The binder, an antibody Fv, covered a patch of bacterial phosphoribosyl-AMP cyclohydrolase made up of a helix, neighbouring strands and the loops around them. On this surface, methionine, valine, leucine and isoleucine side chains lay among charged arginine, aspartate and glutamate residues. All structures and binding outcomes described here were computed, and none was measured in an assay.

Target sequence: MRPDFERNGGLIRVIAQDAVTYEVLMDAFMSEEAFDETMRTGRVVYYSRSRMRIWRKGEESGHVQLVRSIRINCNRDALLILVEQVGLAACHDGYRSCYYREITDDGWKVISERVFDPQVVYGKKGT

Starting design: VH: EVQLVESGGGLVKPGGSLRLSCAASGFTFSDNIMNWVRQAPGKGLEWVGRIRYETYGAPTDYAAPVKGRFTISRDDSKNTLYLQMNSLKSEDTAVYYCTTGSPEIPDWSDLAYWGQGTLVTVSS VL: QSVLTQPPSVSGAPGQRVTISCTGSSSNNGDGSIVYWYQQLPGTAPKLIIYGNNKRPSGVPDRFSASKSGPSASLAITGLQAEDEADYYCQSRDGSDPNVQVFGTGTKVTVL

The predicted pose of the binder on its target:
Amino acid sequence: MRPDFERNGGLIRVIAQDAVTYEVLMDAFMSEEAFDETMRTGRVVYYSRSRMRIWRKGEESGHVQLVRSIRINCNRDALLILVEQVGLAACHDGYRSCYYREITDDGWKVISERVFDPQVVYGKKGT
Amino acid sequence: EVQLVESGGGLVKPGGSLRLSCAASGFTFSDNIMNWVRQAPGKGLEWVGRIRYETYGAPTDYAAPVKGRFTISRDDSKNTLYLQMNSLKSEDTAVYYCTTGSPEIPDWSDLAYWGQGTLVTVSS
Amino acid sequence: QSVLTQPPSVSGAPGQRVTISCTGSSSNNGDGSIVYWYQQLPGTAPKLIIYGNNKRPSGVPDRFSASKSGPSASLAITGLQAEDEADYYCQSRDGSDPNVQVFGTGTKVTVL
């Protein structure tokens, strides 16, 4: 069974989840080329819609996502990938999960601690 | 019942070559990532390498001591895993196990099913 | 290729608890790596007893348990029995090449 890339214009949704704790780490998109490379390498490969190209997450930093399981939704247009997240942080902002803000009555509140300082790793003020 | 049966082990001189086979049954071979693990007599386990799905080009990964000398291949039409060993050294003397994961474990790196092993002896 | 260090041997009386450590560096067996444990009875192939750091496959008794904290993993056997006398190995990915798997140095468990 292959994902249905034609259903949504060549891309499928991907949710990366920690293979041990089941914490949702991030979401992004895959092209068919990115999916095939993921299957070949056992490392998660995405498609960046903003840059319109293959995104090999962790290629430069070493913070790759090693595939442990791949699940598909009932419509075959989204994947749940259980990963071993090398370097622990999935988020560019240095958090373990990209879902590090929670809505409260007073607005959005950061609910987790940084695993690394993005300014040290990427040389930028946290974006 | 899952079965993995290694064959092709034996005595070989240093610098020689040997090809091991692993006959698989009781599961869908093409759906499994396959591994070789070795164990020198009286010693611990050492991972040798892995081969992924044939559909995606059967890509391989190797442990450093065997890289460039050993080649893992698979023939899904015959449900058979192979290990081609070239430029053999005395330190390659070991029992060689064919091993793979279980579909009941959601993991690409588990080694749940093992063969009985086949002995390779590299000696002058 | 990195090394996962285990004690060469541990021993205990029947009914007691023994633990086996498996240690790499924080960059090798550190944050995010997943650890597996294997039991090898004399003269047999290894058997998977722990996956995903602390999960037991079907059929493995609950007296086997495992944990992981940073670069350190541990297997515990409670209610030690004569049939637990075996060699035990941890497994994890290599710290510098994540495509490579590494076994620990191995621990012989002796039941007194």

Binder residues carry the prefix H: for the heavy chain or L: for the light chain, and residues without a prefix belong to the target. Numbering is sequential along each chain and follows no antibody scheme.

In the starting design, CDR-H2 lay against the helix from Asp36 to Thr41. CDR-H3 formed hydrogen bonds with strand residue Arg68 and set H:Trp108 between strand and helix, while the light chain covered the region around Val20, Leu66 and Glu84. Each candidate was made from, and compared with, the best design so far, called the template.

## Candidate 1: L:Gly32 and L:Arg93

The changes were L:glycine 32 to asparagine and L:arginine 93 to glycine. The glycine, in CDR-L1, had grazed Glu84, Gln85 and Leu88. The arginine, in CDR-L3, had rested against Glu84 and Val86 and formed a salt bridge with the glutamate.

Predicted binding after these changes was far worse than that of the template, and the candidate could not be placed reliably on the target. Loss of the salt bridge or crowding at L:32 may have been responsible, but the two effects could not be separated.

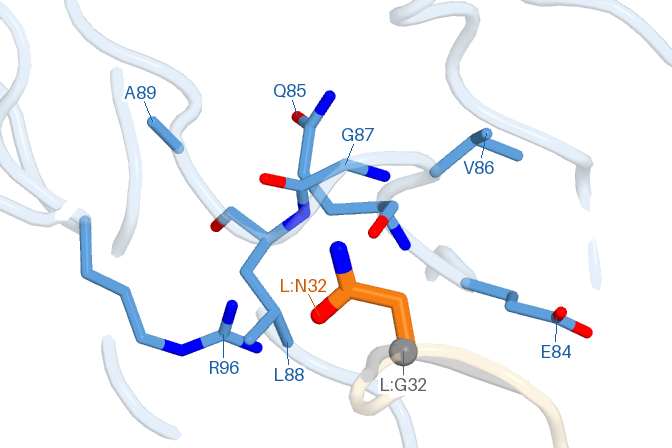
L:glycine 32 to asparagine is overlaid on the template's pose near Glu84 to Ala89 and Arg96, with the old residue gray, the new one orange and the target's residues blue. Throughout, dashed lines are the polar contacts of just the one model drawn; the discussion ignores those that don't recur across predictions.

## Candidate 2: H:Pro106

In CDR-H3, the change was H:proline 106 to glutamate. The proline had made only glancing contact with Arg68, Ser69 and Arg71.

With glutamate, computed binding came out about equal to that of the template, which was retained. The new side chain stayed just as loosely associated and formed no salt bridge with either arginine. Elsewhere, hydrogen bonds appeared from L:Asp31 to Gly87 and from L:Lys55 to Tyr22, while H:Asp107 lost its backbone bond to Arg68. Merely placing an acid near positive charges apparently offered little.

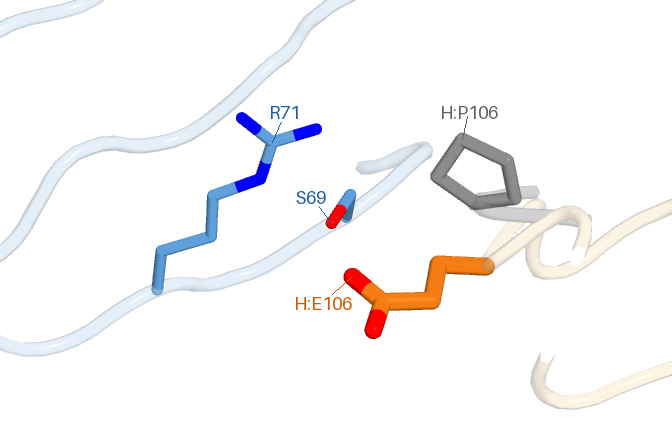
H:proline 106 to glutamate is shown beside Ser69 and Arg71.

## Candidate 3: L:Asp31

This candidate changed L:aspartate 31 to tryptophan, at a CDR-L1 position that had leaned on the loop residue Leu88.

Carrying tryptophan, the binder was essentially unchanged in predicted binding, and the change was not kept. The indole lay against Leu88 and Arg96, and L:Ser33 gained a backbone hydrogen bond to Glu84. The added contact probably lay too near the rim of the interface to matter.

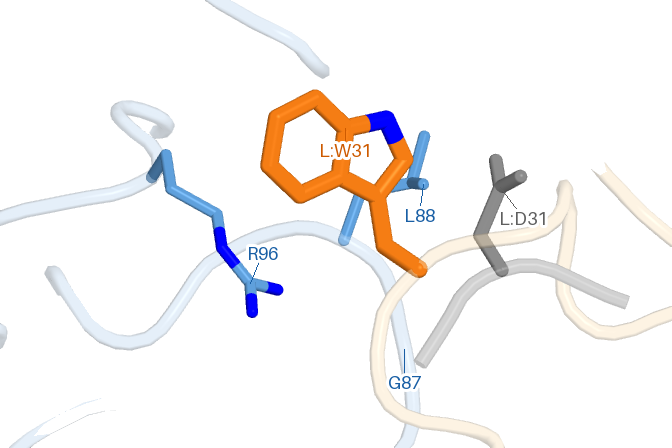
L:aspartate 31 to tryptophan is shown with Gly87, Leu88 and Arg96.

## Candidate 4: H:Tyr53

Changing H:tyrosine 53 to phenylalanine removed the hydroxyl from a CDR-H2 ring that had sat against Met39 of the helix.

The model suggested that this left affinity higher than before, and the candidate became the template. The ring still met Met39, although H:Trp108 lost its contact with Gly42. No new interaction explained the gain, but a wholly nonpolar ring may have better suited the hydrophobic methionine.

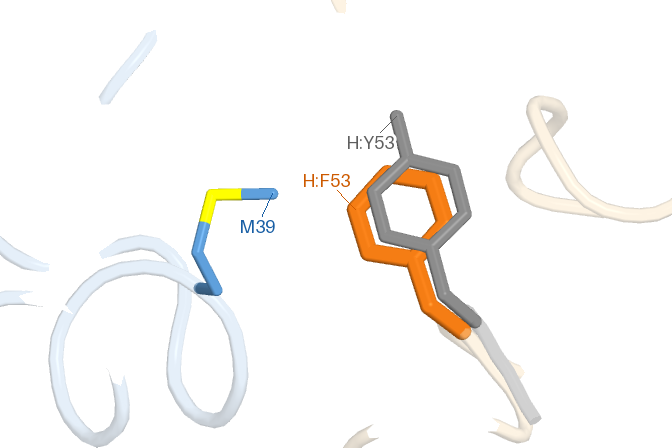
H:tyrosine 53 to phenylalanine is shown next to Met39.

## Candidate 5: H:Tyr56

Further along CDR-H2, the change was H:tyrosine 56 to phenylalanine. This tyrosine had lain across Asp36, Met39 and Arg40.

Had the change been adopted, the target was predicted to be held far more weakly. No dependable bound structure emerged, so contacts could not explain the loss. One possibility was that this ring, unlike the one at H:53, needed a polar hydroxyl because it lay between charged side chains.

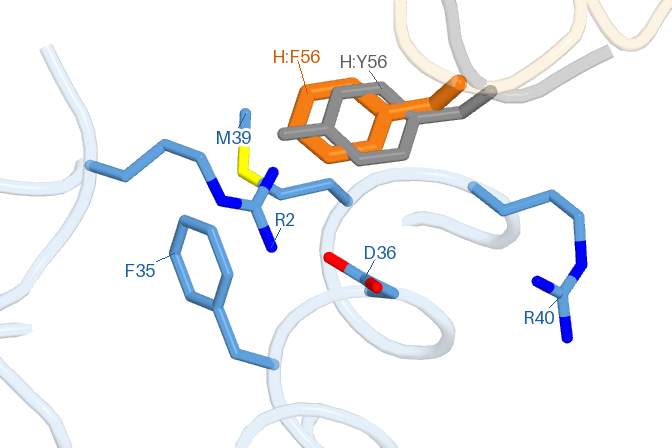
H:tyrosine 56 to phenylalanine is shown among Arg2, Phe35, Asp36, Met39 and Arg40.

## Candidate 6: L:Asp31

Changing L:aspartate 31 to glycine removed the side chain from a residue that, in the current template, only brushed Gln85, Gly87 and Leu88.

Predicted binding after the change was on par with that of the template, which stayed in place. Glycine skimmed the same residues and Val86, and H:Arg52 lost its hydrogen bond to the Thr41 backbone. Since aspartate, tryptophan and glycine all fared alike, the side chain at L:31 seemed to contribute little.

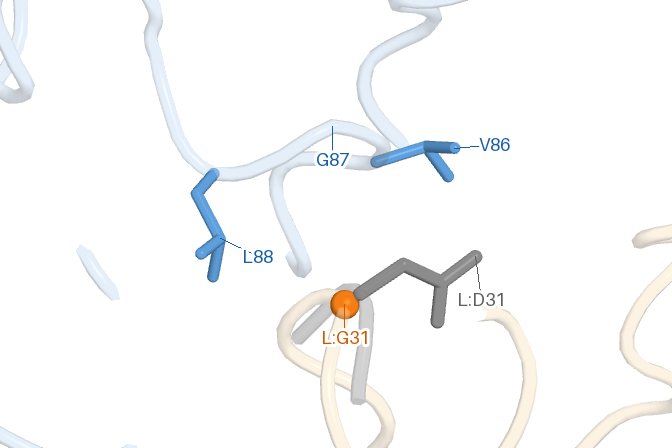
L:aspartate 31 to glycine is shown beside Val86, Gly87 and Leu88.

## Candidate 7: H:Tyr56 and L:Arg93

This candidate combined H:tyrosine 56 to glutamine with L:arginine 93 to valine. The tyrosine had covered Asp36, Met39 and Arg40, and the arginine had paired with Glu84 and touched Val86.

With both changes, computed binding came out far weaker than for the template, and the binder's position was uncertain. Glutamine lacked the broad face of a ring and valine could not form a salt bridge, so either could have contributed.

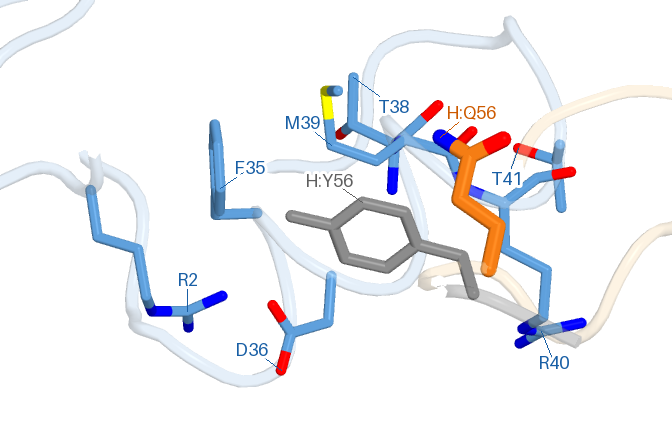
H:tyrosine 56 to glutamine is overlaid on the template's pose near Arg2, Asp36, Met39 and Arg40.

## Candidate 8: H:Phe53 and L:Gly32

The changes were H:phenylalanine 53 to proline and L:glycine 32 to isoleucine. The ring had rested on Met39, while the glycine had lain just within reach of Glu84, Gln85 and Leu88.

Carrying this pair, the binder was severely impaired in predicted binding, and the template was kept. No convincing complex was obtained. Proline may have distorted CDR-H2 as well as removing its Met39 contact at this position, or isoleucine may have been too bulky for the glycine's place.

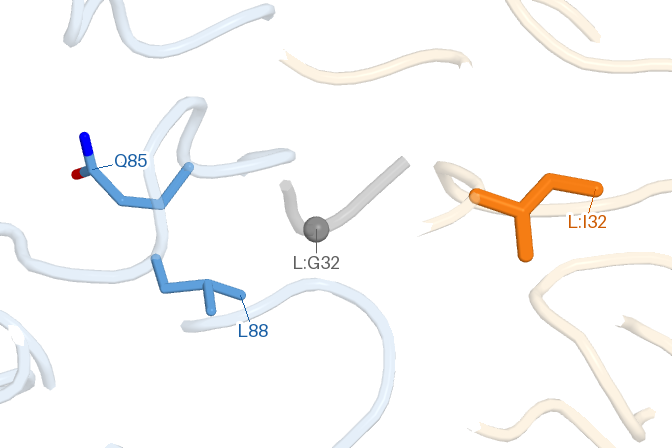
L:glycine 32 to isoleucine is overlaid on the template's pose beside Gln85 and Leu88.

## Candidate 9: H:Arg52

In CDR-H2, the change was H:arginine 52 to isoleucine. The arginine had lain against Thr41 at the end of the helix and hydrogen-bonded to its backbone.

The model suggested that this left affinity far lower than before, so the change was dropped. Isoleucine only grazed Met39, and H:Tyr56 lost contact with Asp36 and Arg40. The Thr41 hydrogen bond had vanished without evident cost in candidate 6, so the long arginine probably did more than supply that bond, perhaps helping to seat the loop on the helix.

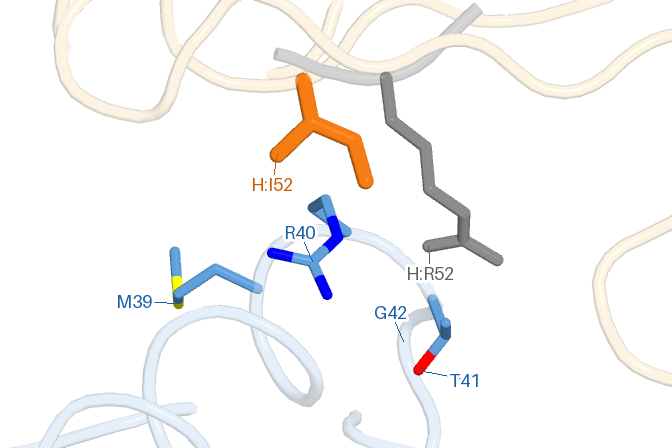
H:arginine 52 to isoleucine is shown with Met39, Arg40, Thr41 and Gly42.

## Candidate 10: H:Arg52 and L:Gly52

Two acids were introduced by changing H:arginine 52 to aspartate and L:glycine 52 to aspartate. The arginine had engaged Thr41, and the glycine, in CDR-L2, had lightly touched Val20.

Had these changes been adopted, the expected hold on the target would have been far weaker. The bound arrangement could not be established. An acid may have been unwelcome near the carbonyls at the helix end, beside nonpolar Val20, or in both places.

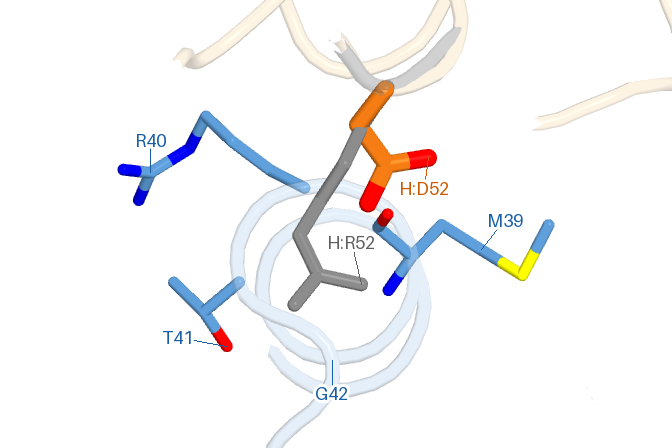
H:arginine 52 to aspartate is overlaid on the template's pose near Met39 to Gly42.

## Candidate 11: H:Trp108 and L:Arg93

This candidate paired H:tryptophan 108 to tyrosine with L:arginine 93 to asparagine. The tryptophan had nestled among Met39, Val67, Arg68 and Ile70, sharing a backbone hydrogen bond with Arg68. The arginine had bridged to Glu84 and touched Val86.

Predicted binding after the changes was far worse than that of the template, with no trustworthy placement. Tyrosine may have underfilled the indole's largely hydrophobic site, but the simultaneous loss of the arginine's charge left the cause open.

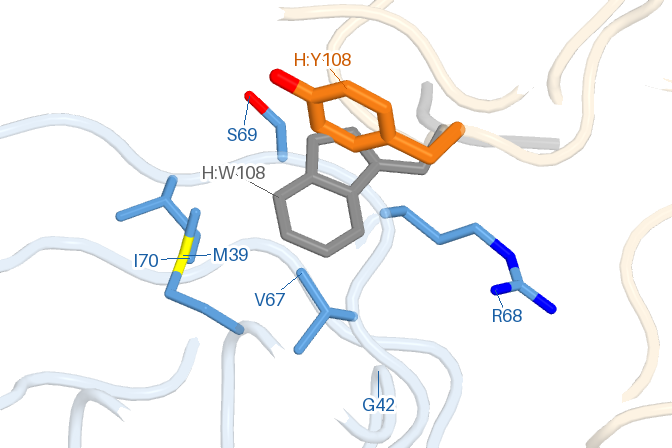
H:tryptophan 108 to tyrosine is overlaid on the template's pose among Met39, Gly42 and Val67 to Ile70.

## Candidate 12: L:Ile34

The change was L:isoleucine 34 to tryptophan. This CDR-L1 isoleucine had fitted against Val20, Arg68 and Glu84.

With tryptophan, computed binding came out far weaker than for the template, and the change was discarded. No reliable structure was available to inspect, but a position enclosed by these residues probably lacked the room that the indole had found at L:31.

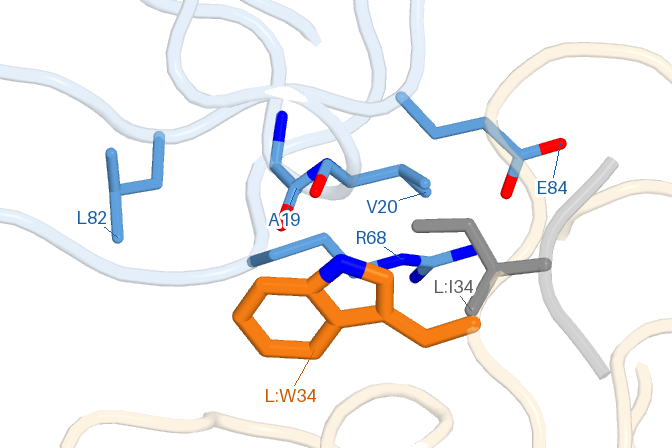
L:isoleucine 34 to tryptophan is shown with Ala19, Val20, Arg68, Leu82 and Glu84.

## Candidate 13: H:Arg52

Changing H:arginine 52 to glutamine put a neutral, polar side chain where arginine had touched Thr41 and bonded to its backbone.

Carrying glutamine, the binder was greatly impaired in predicted binding relative to the template, and its orientation was unresolved. Together with the isoleucine result, this suggested that the position needed arginine's reach, its positive charge or both.

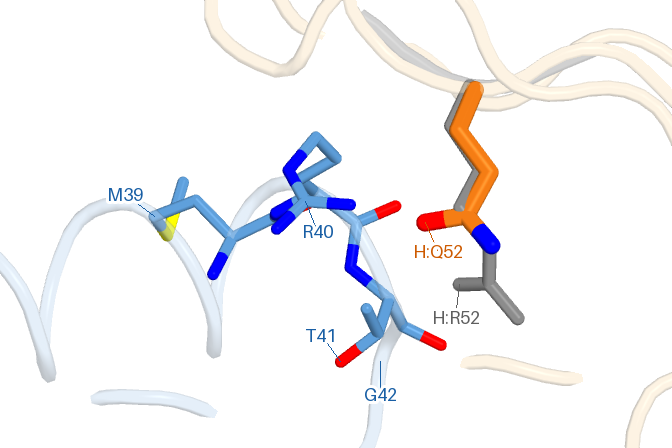
H:arginine 52 to glutamine is overlaid on the template's pose near Met39 to Gly42.

## Candidate 14: H:Tyr56

The change H:tyrosine 56 to valine replaced the ring over Asp36, Met39 and Arg40 with a short, branched side chain.

The model suggested that this left affinity far lower than before, and tyrosine was retained. The complex was too uncertain to reveal contacts. Valine had neither ring nor hydroxyl, and presumably could not span the same stretch of helix.

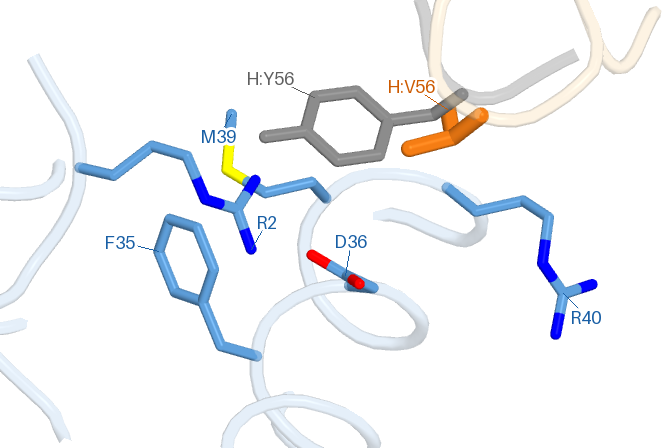
H:tyrosine 56 to valine is overlaid on the template's pose among Arg2, Phe35, Asp36, Met39 and Arg40.

## Candidate 15: H:Pro106 and H:Asp110

Both changes lay in CDR-H3: H:proline 106 to serine and H:aspartate 110 to serine. The proline had brushed Arg68, Ser69, Arg71 and Leu82, whereas the aspartate had made no lasting contact with the target.

With the pair adopted, the target was predicted to be held more tightly, and this candidate became the template. H:Ser106 only skimmed Arg68, Ser69 and Arg71, H:Ser110 found no consistent partner, and H:Asp107 lost its backbone bond to Arg68. These contacts did not explain the gain. The loop may have settled more favorably, but neither serine could be credited alone.

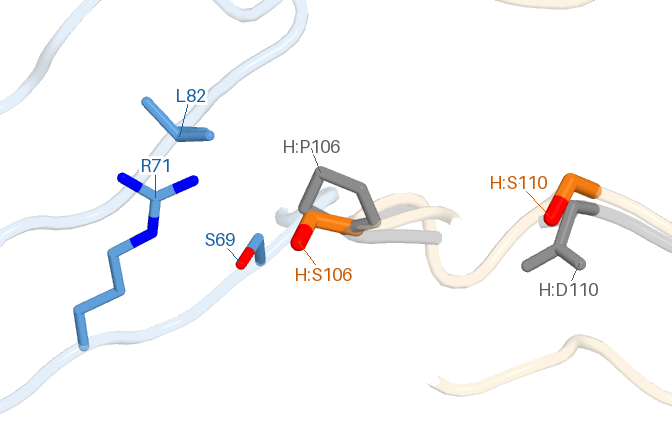
H:proline 106 to serine and H:aspartate 110 to serine are shown with Ser69, Arg71 and Leu82.

## Candidate 16: H:Tyr56 and L:Ile34

The changes were H:tyrosine 56 to glutamate and L:isoleucine 34 to asparagine. In the new template, the tyrosine had covered Asp36, Met39 and Arg40 and also hydrogen-bonded to Arg2. The isoleucine had rested against Val20 and Glu84.

Predicted binding after the changes was far worse than that of the template, and no credible bound arrangement was found. Glutamate may have been repelled by Asp36, and asparagine may have been too polar for Val20, though their shares were unknown.

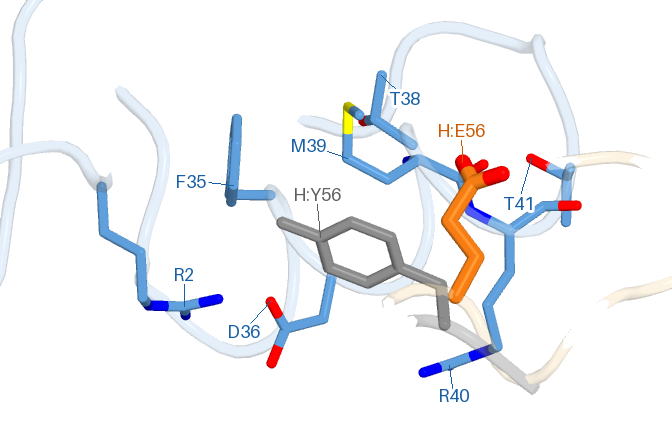
H:tyrosine 56 to glutamate is overlaid on the template's pose near Arg2, Asp36, Met39 and Arg40.

## The resulting design

The best design was candidate 15, which carried H:tyrosine 53 to phenylalanine, H:proline 106 to serine and H:aspartate 110 to serine. Its predicted binding was far better than that of the starting design, and its interface was modelled with moderate confidence.

Final sequence: VH: EVQLVESGGGLVKPGGSLRLSCAASGFTFSDNIMNWVRQAPGKGLEWVGRIRFETYGAPTDYAAPVKGRFTISRDDSKNTLYLQMNSLKSEDTAVYYCTTGSPEISDWSSLAYWGQGTLVTVSS VL: QSVLTQPPSVSGAPGQRVTISCTGSSSNNGDGSIVYWYQQLPGTAPKLIIYGNNKRPSGVPDRFSASKSGPSASLAITGLQAEDEADYYCQSRDGSDPNVQVFGTGTKVTVL

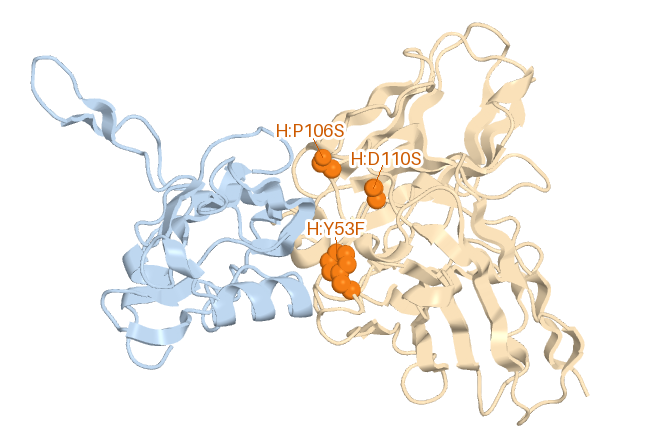
The whole final complex is shown with the target pale blue, the binder pale orange and the side chains that differ from the start as orange spheres.

## What the target wanted from a binder

At the helix, the predictions favored a long, positive arginine at H:52 beside Thr41, a nonpolar phenylalanine at H:53 on Met39, and tyrosine, complete with its hydroxyl, at H:56 across Asp36, Met39 and Arg40.

Along the strands, the favored design placed H:Trp108 among Met39, Val67, Arg68 and Ile70, and held Arg68 through a salt bridge from H:Asp107 and a hydrogen bond from H:Ser109. Serines at H:106 and H:110 were favored as a pair. The light chain supplied a compact hydrophobic residue, L:Ile34, against Val20, and a positive partner, L:Arg93, for Glu84. The case for H:Trp108 and L:Arg93 rested on their contacts and on combined changes, since neither was altered alone.

The predictions argued against shorter, uncharged residues at H:52, against even a conservative replacement of H:Tyr56, and against a bulky ring at L:34. Less certainly, they discouraged replacing the glycines at L:32 and L:52. Adding or removing bulk at L:31, or placing an acid at H:106, brought no predicted benefit.